# Fitting an antibody to holo-[acyl-carrier-protein] synthase

How does an antibody grip a surface that combines flexible positive charges, greasy side chains and a loop with few side chains to hold? That is the problem on this holo-[acyl-carrier-protein] synthase from Betaproteobacteria incertae sedis, where arginines and phenylalanines on helices lie beside a glycine-rich loop. Nothing here is measured: every structure and outcome is a computed prediction.

Target sequence: MIYGIGTDIVTISRIDKPLQRFGERFTARFLSAVERQSPPAQALQAAWVAKRFAAKEAFLKALGMGLAGPVRLVDLTICHDTAGRPYFEYTPSVAALLAERSIKTIHLSISDEQTLACAFVVMEC

Starting antibody Fv: VH: QVQLVQSGAEVKKPGSSVKVSCKASGYTSKNYFIHWVRQAPGQGLEWIGYINTRDGSAEYNQKFKDKATITADESTNTAYMELSSLRSEDTAVYYCARIEGYNVYWGQGTLVTVSS VL: DIQMTQSPSTLSASVGDRVTITCSASSSDDKMHWYQQKPGKAPKLLIYTFFFLASGVPARFSGSGSGTEFTLTISSLQPDDFATYYCHQAYMGANTFGQGTKVEVK

Structure prediction before any mutation:
């Protein structure tokens, strides 16, 4: 059974400008500690960051939550399996919240083009 | 587009109660939260609480835990907030808001006036 | 329990001025937002998550933050920008607004 779905589209230039101006002060607001330790080369950072922001916003939308809910963006980590497929890891507090809602499986798909990043999340209960 | 339409203004005596409605129309998903916020005349915004409209679970600002009761009827896409034991300091405009990702949809506000 | 302190309470400015409003929180959080409100109207989201403009918000608005302090800046004030501004923090199910900053004509 599907608990919820969420999609988000991010214009990469919306990430690039504050990334250039604020650097780590910007990314620390929504990237997990794990994500911040191994960033890609500077020329690739805007798209890499945009994909993670889109994925996290799609996650919140799938939960029916938003900017006023209890889930922090830094509580979420975008990981990749051996086939390169993206998936979420998250803090114990988020895991407990998902369990309360009987959410068992979370799917993530990420795509990007030169100017856009897109993420799609499906939560099964 | 999602629209939130609230019930009309109310004039109440101290000690009575009031129930404000907030009806969502347009495209709505089942998994959303309705927040309630009040604003006394000339004052700032004050968060009261929210409800998950799917399961009816609600969370409250501690200040309002014994004052407000938030409920929802999923079949009509309507959330309700009941205020009990009204006092003059409860005179305010009461807003409902639906928050969906980074989009915020506000109701038009409901003026509740409590006068002796 | 999060405490939010917003400054200044009132700000007198002229069209074309650069306006900066500051909000301080008792703890750091990634859910820091700004709203605009005009008399008789519901609040309008301007900035979410410190930095991002909401849909339809003019580019003269910008947000930033460092530690427990975050700011809203209007680079060149327009007649439509005379309003009251609120910061908002949400964390662990709690939601707190600053007390507001009224930006009024000089």
């Amino acid at each position: 059974m599907i608990y919820g779905i969420g999609t988000d589209i991010v214009t990469i230039s919306r990430i690039d400008k504050p990334l250039q101006r604020f650097g780590e002060r910007f990314t620390a607001r929504f990237l997990s500690a794990v994500e911040r330790q191994s960033p890609p080369a500077q020329a690739l950072q805007a798209a890499w960051v945009a994909k993670r922001f889109a994925a996290k916003e799609a996650f919140l939308k799938a939960l029916g939550m938003g900017l006023a809910g209890p889930v922090r963006l830094v509580d979420l980590t975008i990981c990749h399996d051996t086939a390169g497929r993206p998936y979420f890891e998250y803090t114990p507090s988020v895991a407990a919240l998902l369990a309360e809602r009987s959410i068992k499986t979370i799917h993530l798909s990420i795509s990007d083009e030169q100017t856009l990043a897109c993420a799609f999340v499906v939560m099964e209960c | 587009q999602v629209q939130l339409v609230q019930s009309g203004a109310e004039v109440k005596k101290p000690g009575s109660s009031v129930k404000v409605s907030c009806k969502a129309s347009g495209y709505t998903s089942k998994n959303y939260f309705i927040h309630w916020v009040r604003q006394a005349p000339g004052q700032g915004l004050e968060w009261i609480g929210y409800i998950n409209t799917r399961d009816g679970s609600a969370e409250y600002n501690q200040k309002f835990k014994d004052k407000a009761t938030i409920t929802a009827d999923e079949s009509t896409n309507t959330a309700y907030m009941e205020l009990s034991s009204l006092r003059s300091e409860d005179t305010a405009v009461y807003y409902c808001a639906r928050i969906e990702g980074y989009n915020v949809y506000w109701g038009q506000g409901t003026l509740v006036t409590v006068s002796s | 329990d999060i405490q939010m302190t917003q400054s200044p309470s009132t700000l007198s400015a002229s069209v074309g001025d650069r306006v900066t409003i500051t909000c301080s929180a008792s703890s750091s959080d990634d859910k820091m937002h700004w709203y605009q409100q005009k008399p008789g109207k519901a609040p309008k989201l301007l900035i979410y998550t410190f930095f991002f403009l909401a849909s339809g918000v003019p580019a003269r608005f910008s947000g930033s933050g460092s530690g427990t302090e975050f700011t809203l800046t209007i680079s060149s004030l327009q007649p439509d920008d005379f309003a009251t501004y609120y910061c908002h923090q949400a964390y662990m199910g709690a939601n707190t607004f600053g007390q507001g900053t009224k930006v009024e004509v000089k």

Residues are numbered sequentially along each chain, not by an antibody convention. Initially, the third complementarity-determining region (CDR3) of each chain meets the target loop around Leu67 and Ala68, while light-chain CDR2 covers target Phe22 and Phe26. Each mutant is built from and compared with the best design so far, called the reference.

## Around the target loop

The first mutant pairs heavy-chain Y32F with light-chain D30F. The tyrosine only grazes target Gly64, while the aspartate rests against target Arg72. The result is a predicted loss. Heavy-chain Phe32 still grazes Gly64, but light-chain Phe30 finds no stable partner, although light-chain Phe70 picks up target Arg29. Removing an acid from among arginines is the likelier cost.

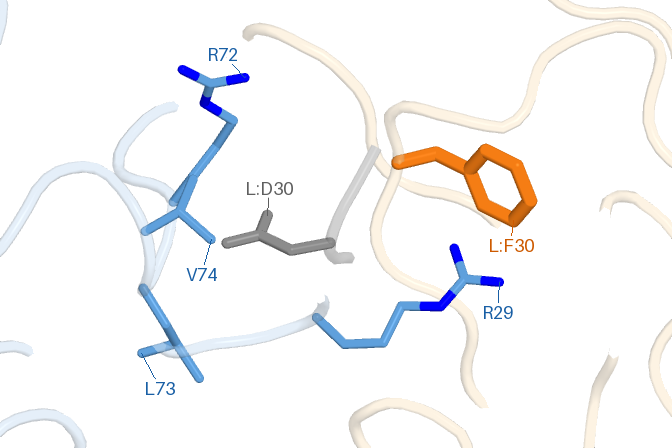
Light-chain D30F near target Arg29 and Arg72, with the old side chain gray, the new one orange and target residues blue. Here and below, any dashes link polar atoms that lie close in one sampled model; the text counts only contacts that most of the models share.

Heavy-chain N31P and Y102W come next. Asn31 lies against target Tyr3 and hydrogen-bonds to its backbone, and Tyr102 leans on target Glu57. The calculation is essentially indifferent. Pro31 loses the hydrogen bond but touches target Tyr3 and Gly4, while Trp102 keeps the Glu57 contact. Added packing may offset the lost bond.

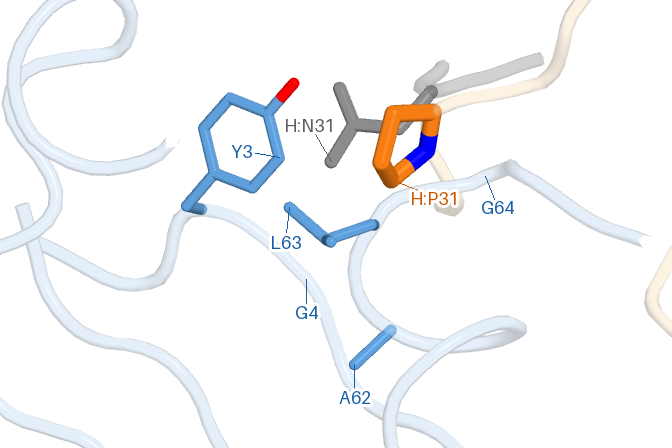
Heavy-chain N31P beside target Tyr3 and Gly4.

Light-chain A90I, M92W and G93V alter CDR3, where Ala90 sits against target Ala68 and the other two brush target Pro70. This mutant is strongly disfavored by the calculation. No reliable binding arrangement emerges, so there are no new contacts to inspect. Three larger side chains may overcrowd the approach to the loop.

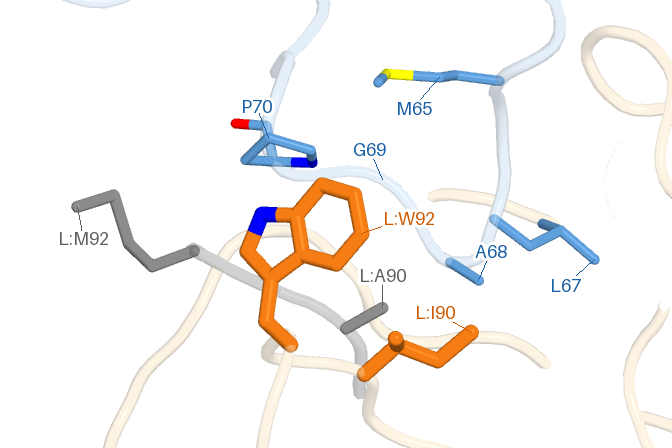
Light-chain A90I and M92W at target Ala68, Gly69 and Pro70.

Another mutant combines heavy-chain F33Y and Y102S with light-chain M92R. Phe33 covers target Gly64 and Met65, Tyr102 meets target Glu57, and Met92 skims target Pro70. A predicted gain follows, and this becomes the reference. Tyr33 keeps the ring's packing and adds a hydrogen bond to target Arg101, while Ser102 and Arg92 make only glancing contacts. The new hydroxyl is an appealing explanation, though the three effects cannot be separated.

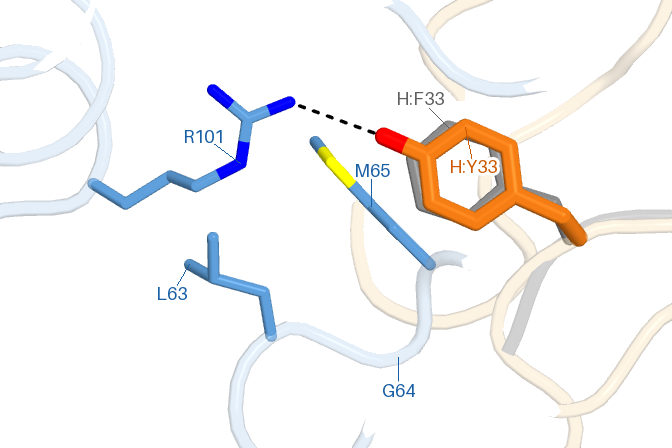
Heavy-chain F33Y with target Gly64, Met65 and Arg101.

Heavy-chain R54D and S102Y then accompany light-chain A90G. Arg54 packs against target Tyr3 and bonds to its backbone, Ser102 lightly touches target Glu57 and Leu67, and Ala90 meets target Ala68. The predicted loss is large. Tyr102 hydrogen-bonds to Glu57 and Gly90 makes a backbone bond with target Gly69, but Asp54 nearly lets go of Tyr3, and light-chain Asn95 loses its bond to Ala68. Since the starting design accommodates Tyr102, the other substitutions are stronger suspects.

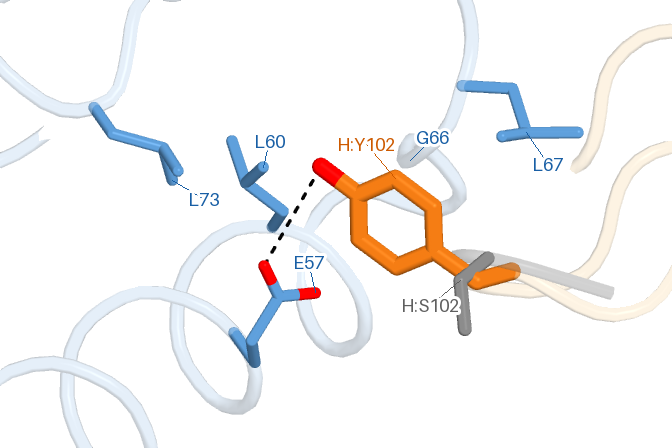
Heavy-chain S102Y among target Glu57, Gly66 and Leu67.

## The helices and their arginines

Light-chain Y48G and L53I involve two neighbors of target Arg14. Framework Tyr48 hydrogen-bonds to it and packs against target Phe53, while Leu53 bonds to it through its own backbone. The calculation strongly disfavors the pair and cannot place the antibody with confidence. Glycine supplies neither ring nor hydroxyl, which probably matters more than exchanging leucine for its isomer.

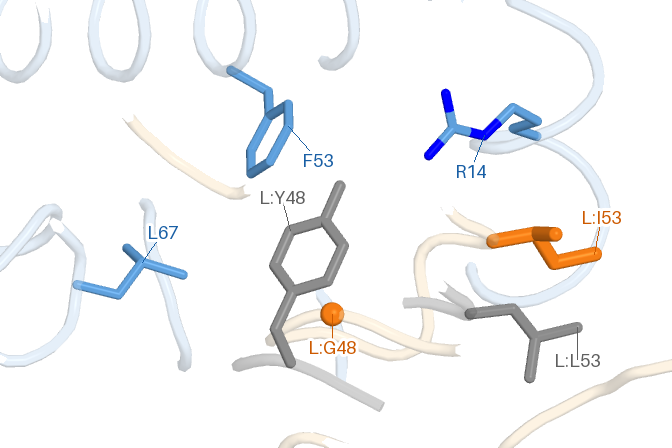
Light-chain Y48G and L53I near target Arg14, Phe53 and Leu67.

In the current reference, light-chain Asp30 forms a salt bridge with target Arg29, and light-chain Arg92 just reaches target Pro70. Substituting D30Q and R92I brings a large predicted loss. Gln30 holds no lasting contact, whereas Ile92 remains as peripheral as the arginine. As with phenylalanine earlier, losing the negative charge at position 30 is a plausible cause.

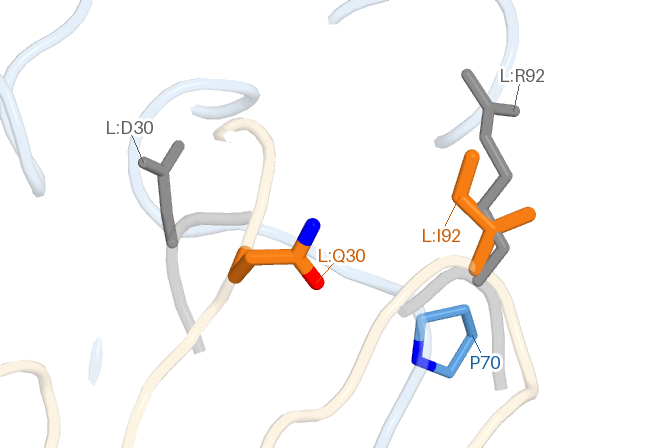
Light-chain D30Q and R92I with target Pro70, the old binder superimposed on the new pose.

Heavy-chain E100L and light-chain K31N each remove a charge. Glu100 hardly touches target Met65, while Lys31 bonds to the backbone of target Gly66, Gly69 and Val71 and packs against target Leu67. The pair is favored by the calculation and becomes the reference. Leu100 packs against target Lys61 and Gly64, and Asn31 bonds to the backbone of target Arg29, with which light-chain Asp30 also gains a hydrogen bond. Leucine may suit the lysine's hydrocarbon stem, and neutral asparagine may sit more comfortably among arginines, but neither is tested alone.

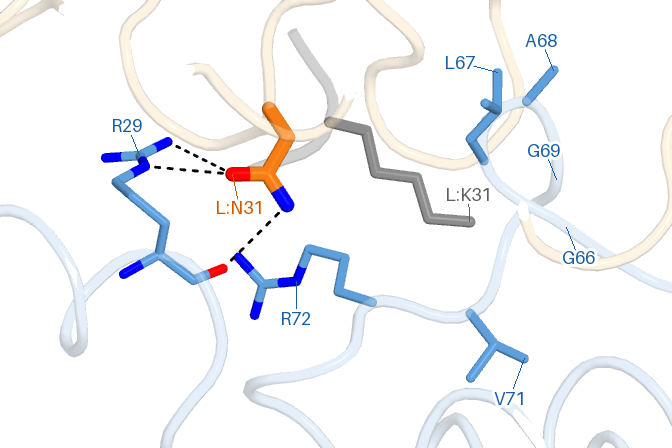
Light-chain K31N between target Arg29 and the loop from Gly66 to Arg72.

## The CDR3 loops and their neighbors

Light-chain A90S, R92D and N95W follow. Ala90 and Asn95 both contact target Ala68, the asparagine also bonding to its backbone, and Arg92 now lies near the like-charged target Arg72. The outcome is a large predicted loss, with no trustworthy pose. Any benefit from reversing the charge is presumably overwhelmed by disturbing the pocket around Ala68, where tryptophan is far bulkier than asparagine.

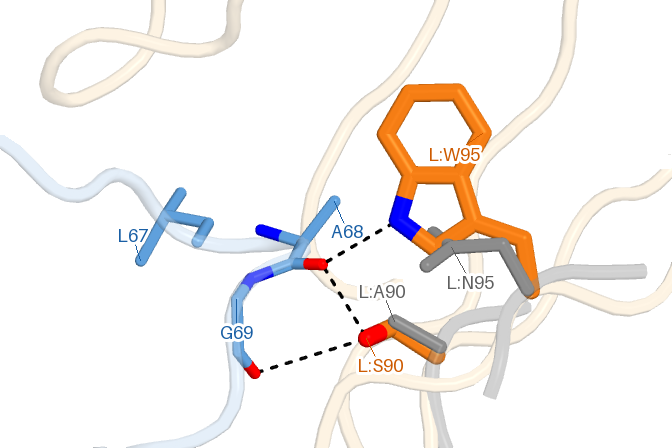
Light-chain A90S and N95W around target Leu67, Ala68 and Gly69.

Heavy-chain Y50W and I99Y enlarge two side chains. Tyr50 brushes target Ala68 and Pro70, and Ile99 lies along target Gly66, Leu67 and Ala68. Little changes in the prediction, so the reference stands. Trp50 has no persistent contact, and Tyr99 keeps Leu67 and Ala68 but not Gly66. Hydrogen bonds appear from heavy-chain Ser102 to target Glu57 and from light-chain Ser64 to target Arg25, perhaps balancing the lost packing.

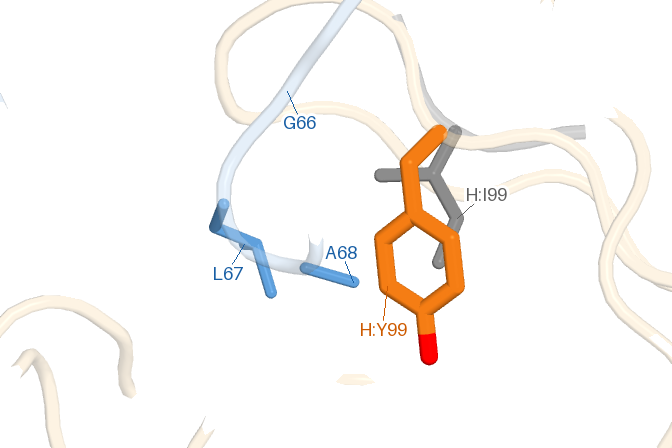
Heavy-chain I99Y alongside target Gly66, Leu67 and Ala68.

Heavy-chain V104A and light-chain A90G shrink residues that respectively graze target Leu67 and pack against target Ala68. The calculation disfavors this heavily. Ala104 loses contact and Gly90 retains very little. Despite new contacts elsewhere, including a salt bridge from heavy-chain Asp55 to target Arg101, heavy-chain Gly101 loses its backbone bonds with target Met65 and Leu67. The small side chains may help hold the target loop in register.

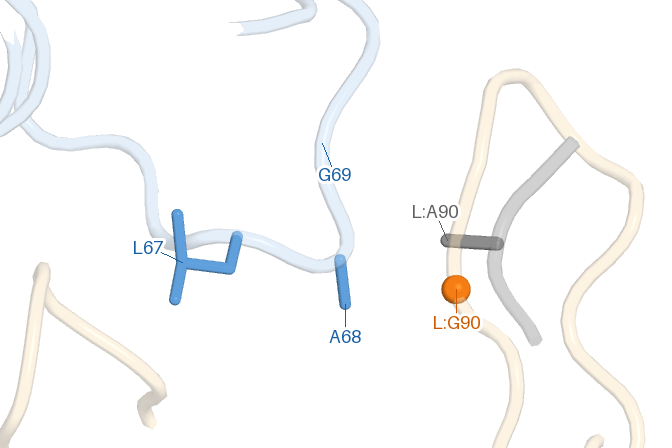
Light-chain A90G next to target Leu67, Ala68 and Gly69.

Heavy-chain Y32F returns, now with light-chain G93L. Tyr32 is marginally in contact with target Gly64, as Gly93 is with target Ala68, Gly69 and Pro70. A large predicted loss results. Phe32 behaves like the tyrosine, but Leu93 makes no steady contact, and light-chain His88 and Asn95 respectively lose their packing and hydrogen bond with Ala68. A side chain at position 93 may reshape CDR3.

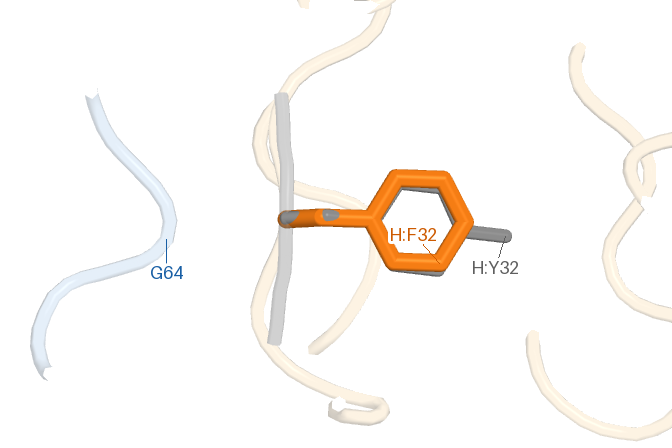
Heavy-chain Y32F near target Gly64.

Heavy-chain Y50F and G101N change a tyrosine that skims target Ala68 and Pro70 and a glycine whose backbone pairs with target Met65 and Leu67. This mutant is sharply disfavored by the calculation. Phe50 stays peripheral. Asn101 bonds to the backbone of target Glu57 and packs against target Leu60 and Lys61, but the original pairing disappears. Glycine probably permits a closeness between backbones that the new contacts cannot replace.

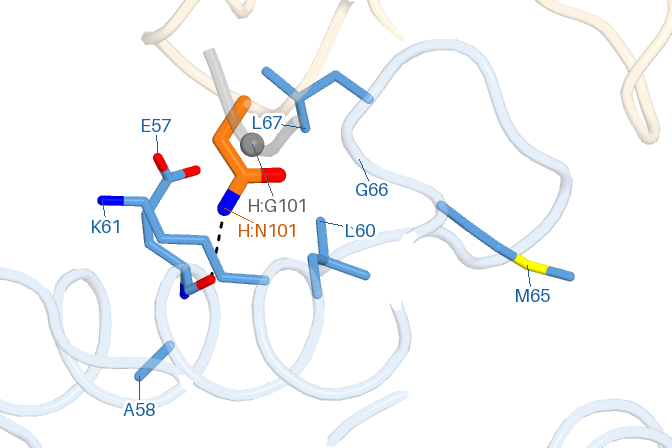
Heavy-chain G101N with target Glu57, Leu60, Lys61, Met65 and Leu67.

Heavy-chain N103T and light-chain G93T replace residues in faint contact with target Lys61 and with target Ala68 to Pro70, respectively. The pair gives a predicted loss. Neither threonine engages the target, and light-chain His88 and Asn95 give up the same Ala68 interactions as with G93L. Seeing this pattern with different partner substitutions suggests that Gly93 matters for loop shape.

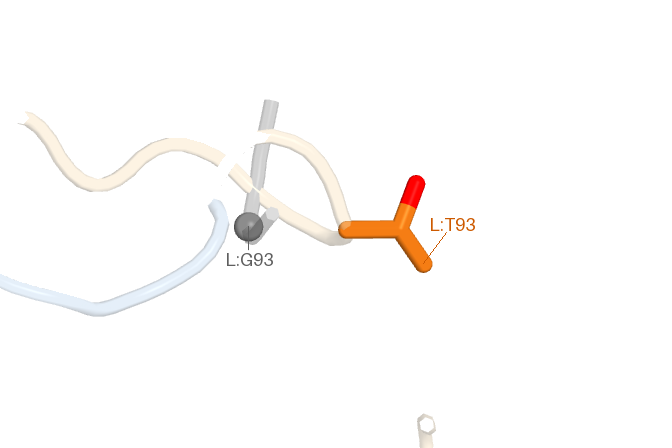
Light-chain G93T, with the old binder superimposed on the new pose and no target residue near enough to draw.

## The loop backbone and the helical flank

Heavy-chain I99N is paired with light-chain F52M. Ile99 packs along target Gly66 to Ala68, and Phe52 contacts target Ile15, Phe26, Phe30 and Phe53. This yields a predicted gain and a new reference. Asn99 preserves the packing and adds hydrogen bonds to the backbone of target Leu67 and Ala68, although light-chain His33 loses its bond to Leu67. Met52 settles against target Arg14, Ile15 and Phe26. An amide plausibly suits exposed backbone better than a hydrocarbon does, though flexible methionine may contribute too.

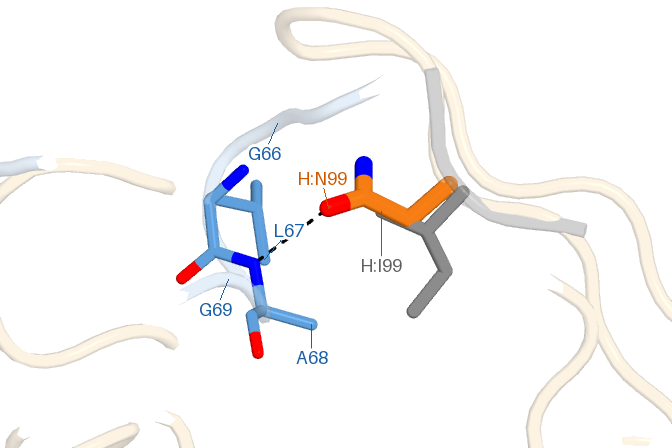
Heavy-chain I99N against target Gly66 to Gly69.

Heavy-chain Y33W and light-chain N31Y introduce larger rings. Tyr33 covers target Gly64 and Met65 and bonds to target Arg101, while Asn31 now bonds to both backbone and side chain of target Arg29. The pair is disfavored by the calculation. Trp33 bonds to the backbone of target Leu63 and Gly64 and only packs against Arg101. Tyr31 leaves Arg29 for target Leu67, Arg72 and Leu73, and heavy-chain Asn99 and light-chain Leu45 stop packing against Leu67. The extra bulk appears to displace better interactions.

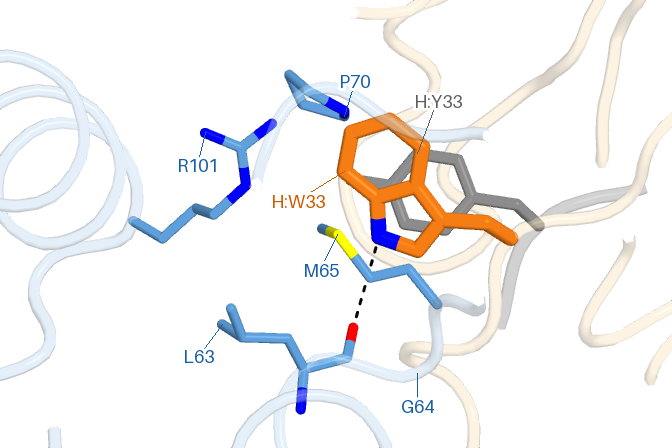
Heavy-chain Y33W with target Leu63, Gly64, Met65, Pro70 and Arg101.

Light-chain D29Q, N31E and H33V rework CDR1. The backbone of Asp29 bonds to target Arg72, Asn31 bonds to target Arg29, and His33 packs against target Leu67. The calculation returns a large predicted loss. Gln29 only grazes Arg29, Glu31 lies against Leu67 with no salt bridge, and Val33 loses contact. Heavy-chain Asn99 also loses its hold on Leu67. An acid near this basic surface seems to need the right placement.

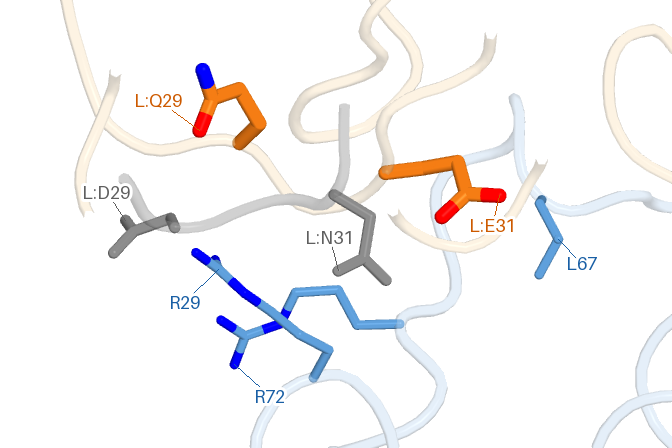
Light-chain N31E and D29Q near target Arg29, Leu67 and Arg72.

## The whole interface

The best design carries heavy-chain F33Y, I99N, E100L and Y102S with light-chain K31N, F52M and M92R. It shows a large predicted gain over the start, and its interface is modelled with confidence.

Best design: VH: QVQLVQSGAEVKKPGSSVKVSCKASGYTSKNYYIHWVRQAPGQGLEWIGYINTRDGSAEYNQKFKDKATITADESTNTAYMELSSLRSEDTAVYYCARNLGSNVYWGQGTLVTVSS VL: DIQMTQSPSTLSASVGDRVTITCSASSSDDNMHWYQQKPGKAPKLLIYTFFMLASGVPARFSGSGSGTEFTLTISSLQPDDFATYYCHQAYRGANTFGQGTKVEVK

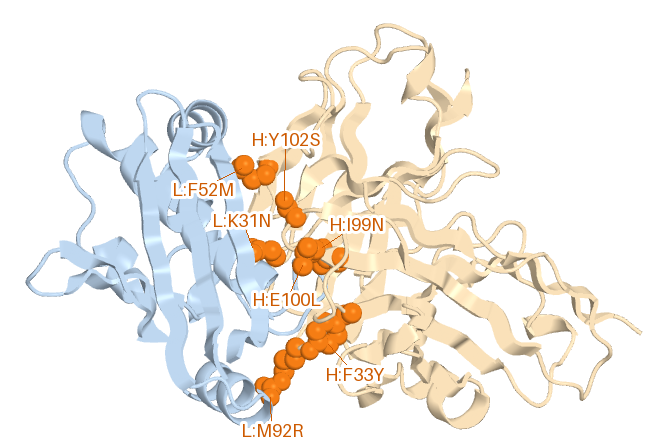
The final complex, with the target pale blue, the antibody pale orange and side chains that differ from the start as orange spheres.

Since substitutions always come in groups, preferences at single positions are inferences. At the target loop, the predictions favor a close fit to the backbone: glycine at heavy-chain 101 and an amide at heavy-chain 99. Around target Ala68, they favor keeping light-chain His88, Ala90 and Asn95, with Gly93 apparently preserving the loop's shape. Heavy-chain Tyr33 offers both a ring and a hydroxyl toward target Arg101, Leu100 supplies nonpolar packing, and Arg54 holds target Tyr3.

On the helical flank, the predictions favor light-chain Tyr48 at target Arg14, nonpolar side chains at light-chain 50 to 52, and acidic Asp30 beside neutral Asn31 near target Arg29 and Arg72. They argue against adding side chains at the two CDR3 glycines, resizing light-chain Ala90, removing the light-chain Asp30 charge, or trading established hydrogen bonds to the target loop and arginines for bulk.